# Fitting an antibody to PRTRC system protein C

How do you grip a surface that is greasy in one place and charged right next door? Our target, PRTRC system protein C from Burkholderiaceae, carries valine, methionine and proline on helices that also display aspartates, with arginines nearby. Covering nonpolar groups pays, but taking water away from charges costs.

Here is the target: MALEISLIKRVFMYHGTQFADPGPSLSIQQVQDVLSMAHPDIATAEIEQNEVRADGTVVYNVRRKVGQKG

And here is our starting antibody Fv: VH: EVQLVQSGAEVKKPGESLKISCKGSGYTFTSYQIGWVRQMPGKGLEWMGIILIILGFTRYSPSFQGQVTISADKSITTAYLQWSSLKASDTAMYYCAREDKGEGGWVITLWGQGTLVTVSS VL: DIVMTQTPLSSPVTLGQPASISCRSSQSLLNSGGYYMLSWLQQRPGQPPRLLIYEDSNRFSGVPDRFSGSGAGTDFTLKISRVEAEDVGVYYCMQSVEGPYTFGGGTKVEIK

Predicted starting complex, target first:
Amino acid sequence: MALEISLIKRVFMYHGTQFADPGPSLSIQQVQDVLSMAHPDIATAEIEQNEVRADGTVVYNVRRKVGQKG
Amino acid sequence: EVQLVQSGAEVKKPGESLKISCKGSGYTFTSYQIGWVRQMPGKGLEWMGIILIILGFTRYSPSFQGQVTISADKSITTAYLQWSSLKASDTAMYYCAREDKGEGGWVITLWGQGTLVTVSS
Amino acid sequence: DIVMTQTPLSSPVTLGQPASISCRSSQSLLNSGGYYMLSWLQQRPGQPPRLLIYEDSNRFSGVPDRFSGSGAGTDFTLKISRVEAEDVGVYYCMQSVEGPYTFGGGTKVEIK
Repeated sequence: MALEISLIKRVFMYHGTQFADPGPSLSIQQVQDVLSMAHPDIATAEIEQNEVRADGTVVYNVRRKVGQKG
Repeated sequence: EVQLVQSGAEVKKPGESLKISCKGSGYTFTSYQIGWVRQMPGKGLEWMGIILIILGFTRYSPSFQGQVTISADKSITTAYLQWSSLKASDTAMYYCAREDKGEGGWVITLWGQGTLVTVSS
Repeated sequence: DIVMTQTPLSSPVTLGQPASISCRSSQSLLNSGGYYMLSWLQQRPGQPPRLLIYEDSNRFSGVPDRFSGSGAGTDFTLKISRVEAEDVGVYYCMQSVEGPYTFGGGTKVEIK
């Protein structure tokens, strides 16, 4: 099983809650769509890479700009 | 024109299977979510569940989990609601609905015309 | 589940007079982005629901300006400034803060 693909471990942070990667082969846009099924406000949020942990895990922040409602 | 067109009315007996359809047109089908809503005769609206079209992932209301199956066929831009064994209590109007992005998240903005399902012995 | 309670159940109104419909939720409808995810739907006799107001106060495209929404927290109101014959039907509030989405029980608007 060590032939060619070592998928990067990813986690998604939203308001202090860590969400597991819904699928390692999903694009970031597809991850956003999946997370938005349970959390509809994620549909209009932004996902940005934040950091890489010592174990190689890439942490993404799901962020909303406060006050976008005008 | 952006629209959702549902399959026609159904008259069935208890225990029969049924699959009703909701065809989206005039927009990019895979960019949206399709939900299903039940309205029992003379009653209000009940959200049944939703499908993320691009991936086929579904999420159900607890009241409907295990009672129905939501699916889609992207090649013909159609979502489905399906029963393996109908009950008389399934008699209702069923609507499909599309969610669009508002400012704060998903918002239901578009409704199909409804499919009346009558289940009687 | 978030419980949505509408009042009144029936609202007979004279043509040209205002109507006001209340919706109360069992918990705040404010999401983390600062939006109240409350929609108002109209269902005319024999027709599917249609969206009137989304996110508490935003009028959907093609909806006449006699319809307005307001509210905050758990208390929301739909107002029709001058009721017309075509406004007969049942009005529902709906929350989309979290799944399962839930609806109010409906308010029937009719001409007296």

Every structure and outcome we discuss is computed, and none is measured. Numbering runs sequentially along each chain.

At the start, CDR-H2 lies over target V34 and M37, CDR-H3 follows target S36 to T44, and CDR-L1 meets target Y14, H15 and D41. Each design builds on the current lead, initially this antibody.

## CDR-H3 and the light-chain loops

We begin with heavy-chain G104Q and G105E, plus light-chain V97L. The G105 backbone hydrogen-bonds to target T44, G104 grazes target D41, T44 and R64, and V97 grazes target P40. Against the current lead, this design likely loses on binding, and heavily. No reliable pose emerges. Perhaps the loop needs glycine's small size and flexibility, but we cannot separate the substitutions.

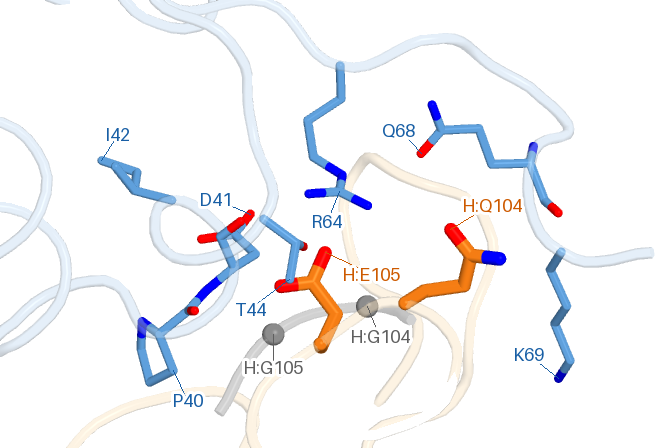
Heavy-chain G104Q and G105E are laid onto the earlier pose near target D41, T44 and R64, with old side chains gray, new ones orange and target residues blue. Only one of the repeated predictions is pictured each time, with dashes for its possible hydrogen bonds; a bond that most other predictions lack is treated as absent in the text.

Now take light-chain S32T and Y35L. S32 hydrogen-bonds to target Y14, H15 and D41, and Y35 to the backbone of target Q68. The predicted effect on binding is about neutral. Threonine keeps serine's bonds, while leucine makes no lasting contact, so the tyrosine's bond looks dispensable. We keep the current lead.

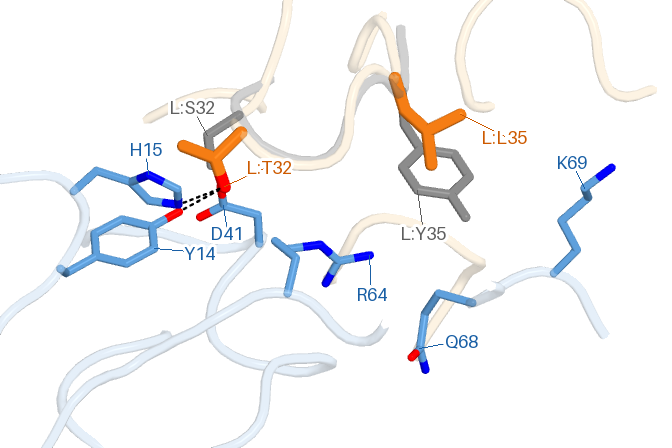
Light-chain S32T and Y35L appear with target Y14, H15, D41 and Q68.

## CDR-H2 and the helical face

Next come heavy-chain L52R and R59F. L52 rests against target D33, V34 and M37, and R59 against target M37 and A38. What the pair produces is much weaker predicted binding. The pose is uncertain, though a charge at position 52 plausibly suits that largely nonpolar patch poorly.

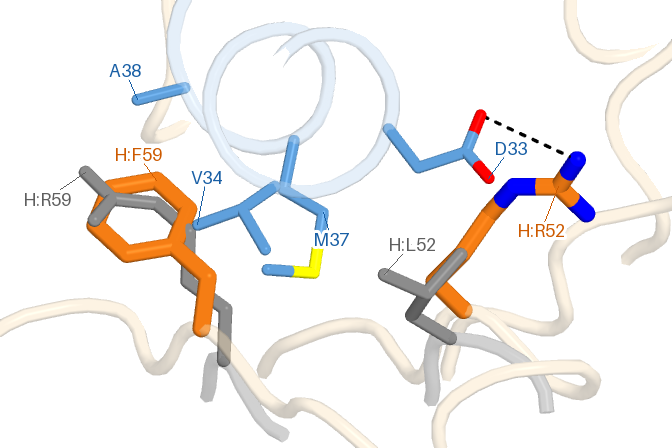
Heavy-chain L52R and R59F appear with target D33, V34, M37 and A38.

At those same positions we try heavy-chain L52F and R59H, adding E103M, where the original backbone hydrogen-bonds to target T44 and R64. This design likely loses to the current lead on binding by a wide margin. It has no dependable pose. Phenylalanine is still nonpolar, so shape may matter too.

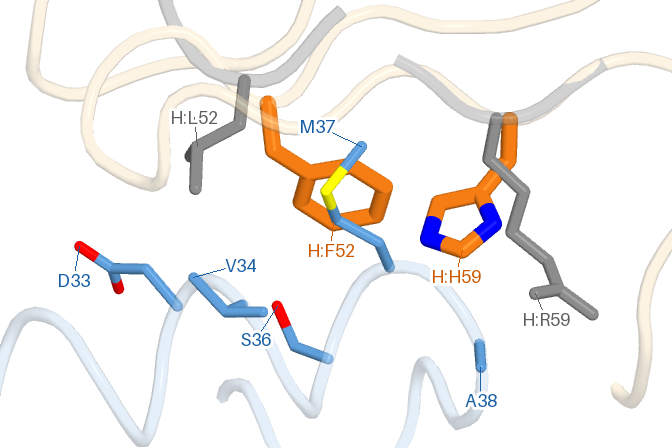
Heavy-chain L52F and R59H are laid onto the earlier pose beside target V34, M37 and A38.

Consider heavy-chain L55Y and G102H with light-chain G34A. L55 sits against target L26 and Q30, while the glycines brush target T44 and K69, respectively. The computed effect on binding is negative. Every side chain grows, so crowding is possible, but the new contacts are unresolved.

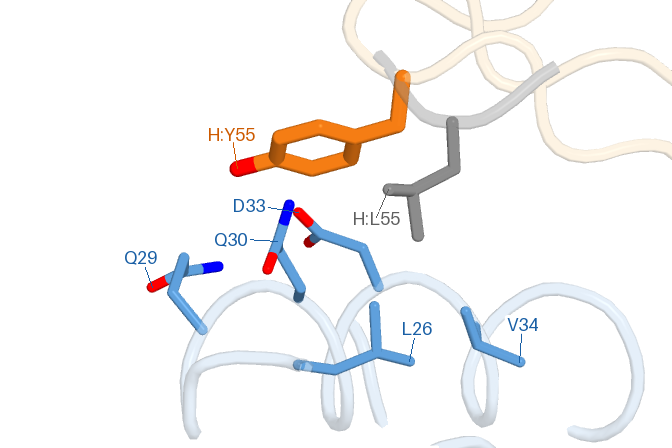
Heavy-chain L55Y appears with target L26 and Q30.

Heavy-chain L55I revisits that spot, alongside heavy-chain F57R and light-chain D56T. F57 covers target V34 and M37, and D56 has no stable contact. What we get is weaker predicted binding. The pose is unsettled, though trading an aromatic ring for a charge could cost nonpolar packing.

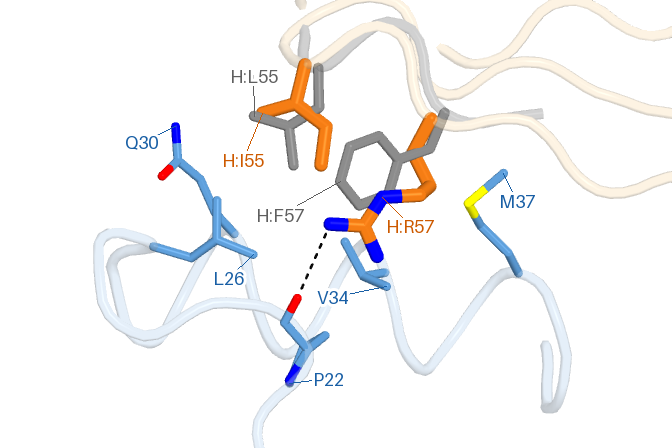
Heavy-chain F57R and L55I appear with target L26, Q30, V34 and M37.

## CDR-L1 and CDR-H3 around target D41

Turn to light-chain G33R and Y35F. G33 skims target R64 and G67, and Y35 holds target Q68. Against the current lead, the pair likely loses on binding. We cannot place it confidently, but the new arginine might repel target R64.

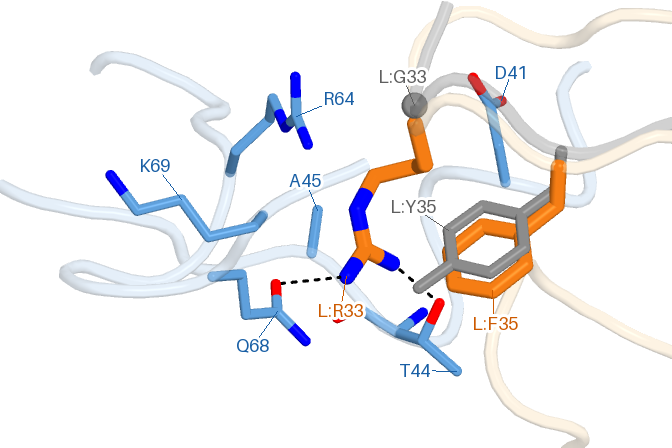
Light-chain G33R and Y35F appear with target D41, R64 and Q68.

What about light-chain G33A and Y35I, replacing the same two residues? The modelled effect on binding is roughly neutral, and neither is kept. Alanine leans on target R64, while isoleucine lets go of target Q68. These changes may cancel, or both may matter little.

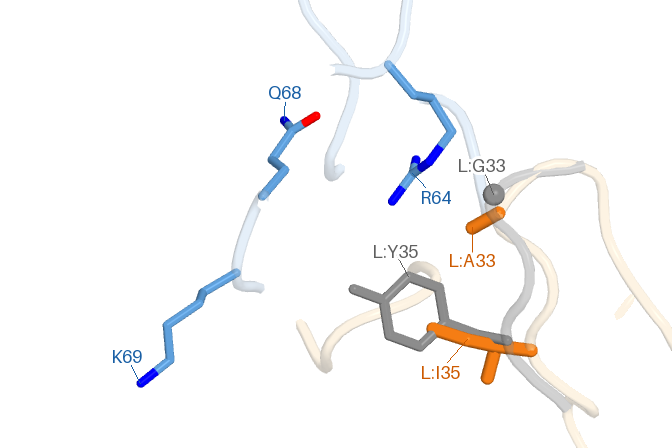
Light-chain G33A and Y35I appear with target R64, Q68 and K69.

Now we make heavy-chain E103D and W106R. E103 bonds through its backbone to target T44 and R64. W106 lies against target S36, P40 and A43, hydrogen-bonding to S36 and the P40 backbone. What this pair produces is weaker computed binding. With no trustworthy pose, the contacts cannot tell us why.

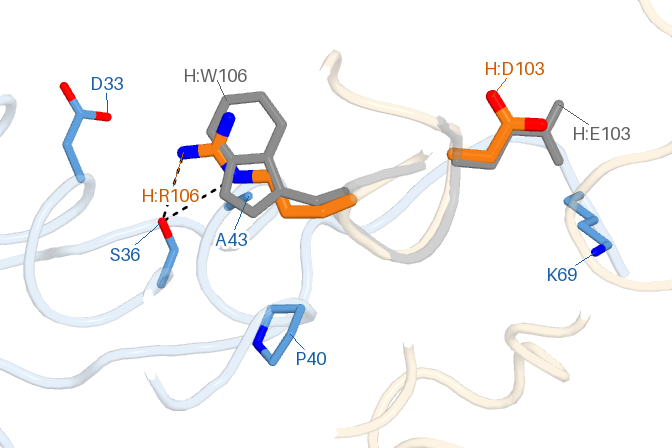
Heavy-chain W106R and E103D appear with target S36, P40 and A43.

Next are light-chain S32P and G33F. Recall that the serine hydrogen-bonds to target Y14, H15 and D41, while the glycine hardly reaches the target. Against the current lead, this design likely wins on binding. Proline nestles against the serine's former partners, and phenylalanine spreads across target Y14, D41, A45, R63 and R64. Broader packing apparently outweighs the lost hydrogen bonds, and proline may stiffen the loop. We carry both forward.

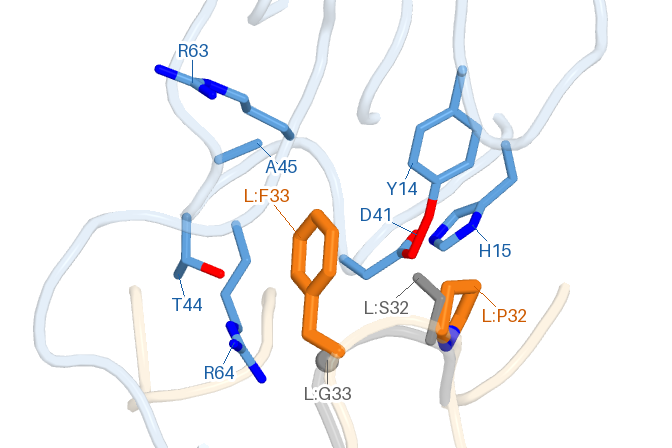
Light-chain S32P and G33F appear with target Y14, H15, D41, A45, R63 and R64.

## The CDR-H2 and CDR-L1 flanks

From here we try heavy-chain L52Q and R59Q with light-chain Y35W. The heavy-chain residues both touch target M37, and Y35 now contacts target K69, hydrogen-bonding to its backbone. The predicted effect on binding is strongly negative. No clear pose results, but glutamine may be too polar to replace the leucine.

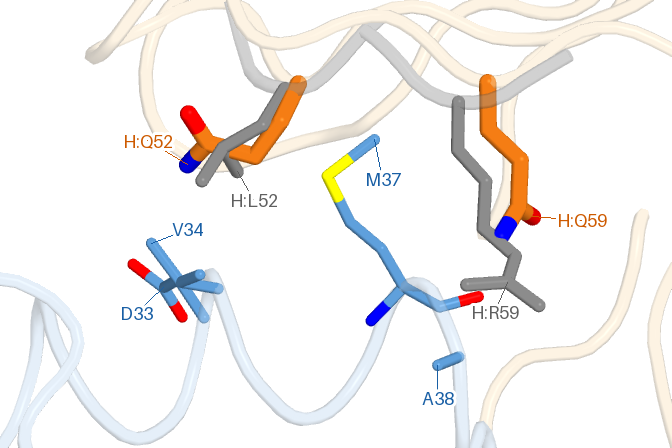
Heavy-chain L52Q and R59Q appear with target D33, V34, M37 and A38.

Light-chain P32S, F33N and Y35H change the residues touching target Y14, D41, R64 and K69. What they produce is far weaker predicted binding. The new contacts are unknown, though replacing proline and phenylalanine with small polar residues presumably gives up their packing.

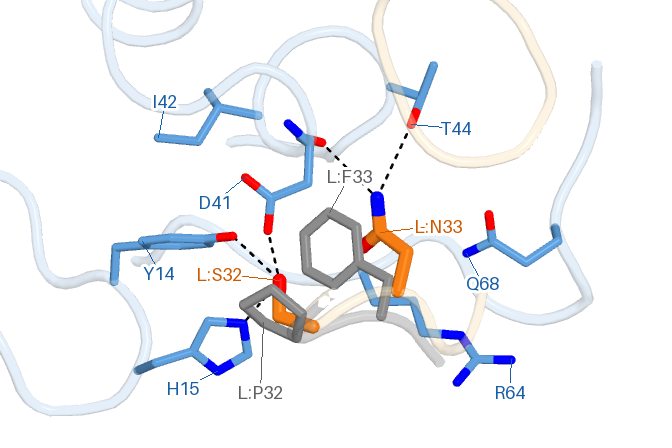
Light-chain P32S and F33N appear with target Y14, H15, D41 and R64.

Take heavy-chain L55R and F57A, again with light-chain Y35W. L55 and F57 together cover target L26, Q30, V34 and M37, while Y35 meets target K69. Against the current lead, this design likely loses badly on binding. Lacking a firm pose, we can only suspect that adding a charge and removing a ring strips away nonpolar contact.

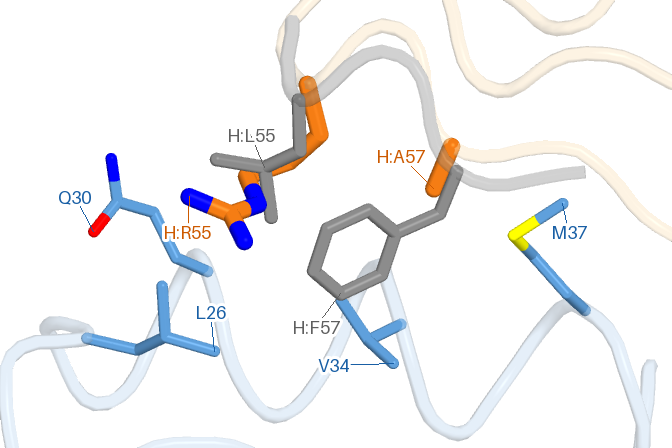
Heavy-chain L55R and F57A appear with target L26, Q30, V34 and M37.

## The loops around target M37 and P40

Now heavy-chain W106R comes with light-chain G34D and G99S. W106 still sits on target S36, P40 and A43, G34 brushes target K69, and G99 has no regular partner. The expected effect on binding is positive, so all three stay.

Arginine keeps a hydrogen bond to target S36 and the packing against P40 and A43. Aspartate just reaches target R64 and K69, serine grazes target M37 and A38, and the heavy-chain G104 backbone gains a bond to target T44. Complementary charge may help. Since W106R also appeared in a losing design, its value may depend on its company.

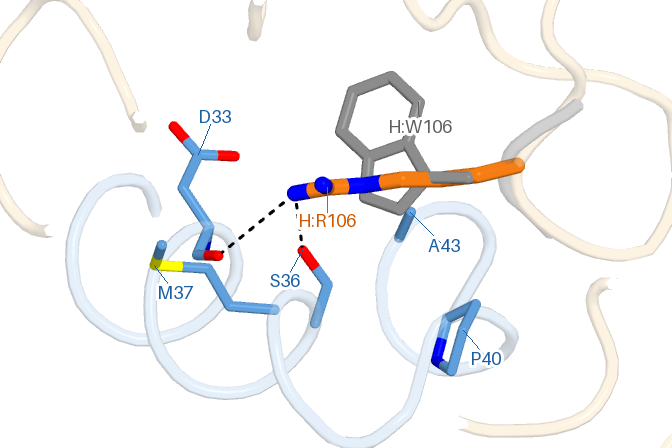
Heavy-chain W106R appears with target S36, P40 and A43.

Consider heavy-chain F57W and light-chain N31G. F57 lies on target V34 and M37, and N31 on target D41. What these substitutions produce is much weaker modelled binding. Tryptophan touches target P22, L26 and V34 but leaves M37, and glycine releases target D41. Heavy-chain L55 also loses target Q30, and heavy-chain G104 its bond to target T44. Either substitution could be unsettling the wider interface.

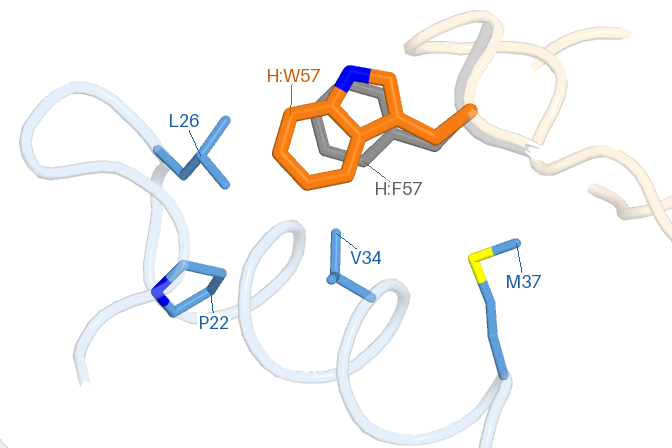
Heavy-chain F57W appears with target P22, L26, V34 and M37.

Now take heavy-chain Q33M, I54S and E103D. Q33 and I54 lightly touch target D33 and Q30, respectively, and the E103 backbone now bonds to target Q68. Against the current lead, this design likely wins on binding, and we keep it. Methionine settles against target M37, serine makes no persistent contact, and aspartate skims target T44. Heavy-chain R106 gains a hydrogen bond to the backbone of target S36. Extra nonpolar packing is a plausible reason, though no substitution is tested alone.

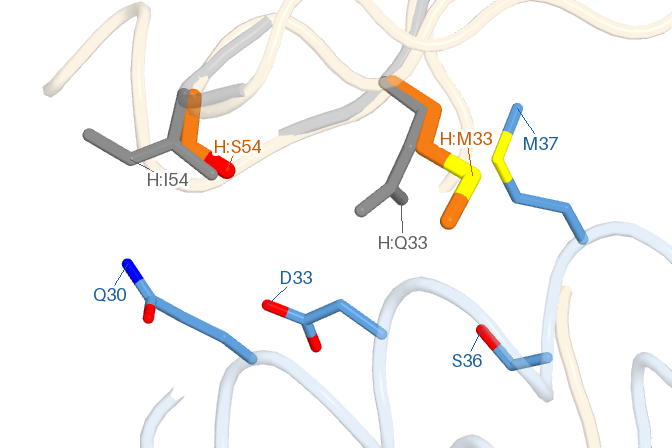
Heavy-chain Q33M and I54S appear with target Q30, D33, S36 and M37.

## The whole interface

That design is our best overall: VH: EVQLVQSGAEVKKPGESLKISCKGSGYTFTSYMIGWVRQMPGKGLEWMGIILISLGFTRYSPSFQGQVTISADKSITTAYLQWSSLKASDTAMYYCAREDKGDGGRVITLWGQGTLVTVSS VL: DIVMTQTPLSSPVTLGQPASISCRSSQSLLNPFDYYMLSWLQQRPGQPPRLLIYEDSNRFSGVPDRFSGSGAGTDFTLKISRVEAEDVGVYYCMQSVESPYTFGGGTKVEIK

It carries heavy-chain Q33M, I54S, E103D and W106R, and light-chain S32P, G33F, G34D and G99S. It is predicted to bind far better than the start, with moderate confidence in the modelled interface.

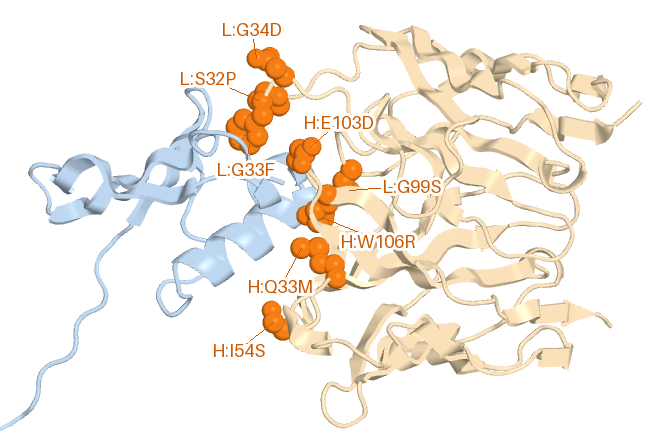
The final complex shows the target in pale blue and the binder in pale orange, with side chains that differ from the start as orange spheres.

So what does this target want? Around target L26, V34 and M37, the predictions favor fitted nonpolar side chains: heavy-chain M33, L52, L55 and F57, with the long R59 alongside. They favor heavy-chain glycines 104 and 105, whose backbones bond to target T44, and a residue at 106 that can both cover target P40 and hydrogen-bond to S36.

Near target Y14, D41 and R64, they favor packing from light-chain N31, P32 and an aromatic F33, with acidic D34 forming a salt bridge to target R64. Because the substitutions came in groups, our cautions are tentative. Still, the predictions argue against new charge or extra bulk at heavy-chain 52, 55 and 57, large side chains at heavy-chain 104 and 105, and polar or positive residues at light-chain 33.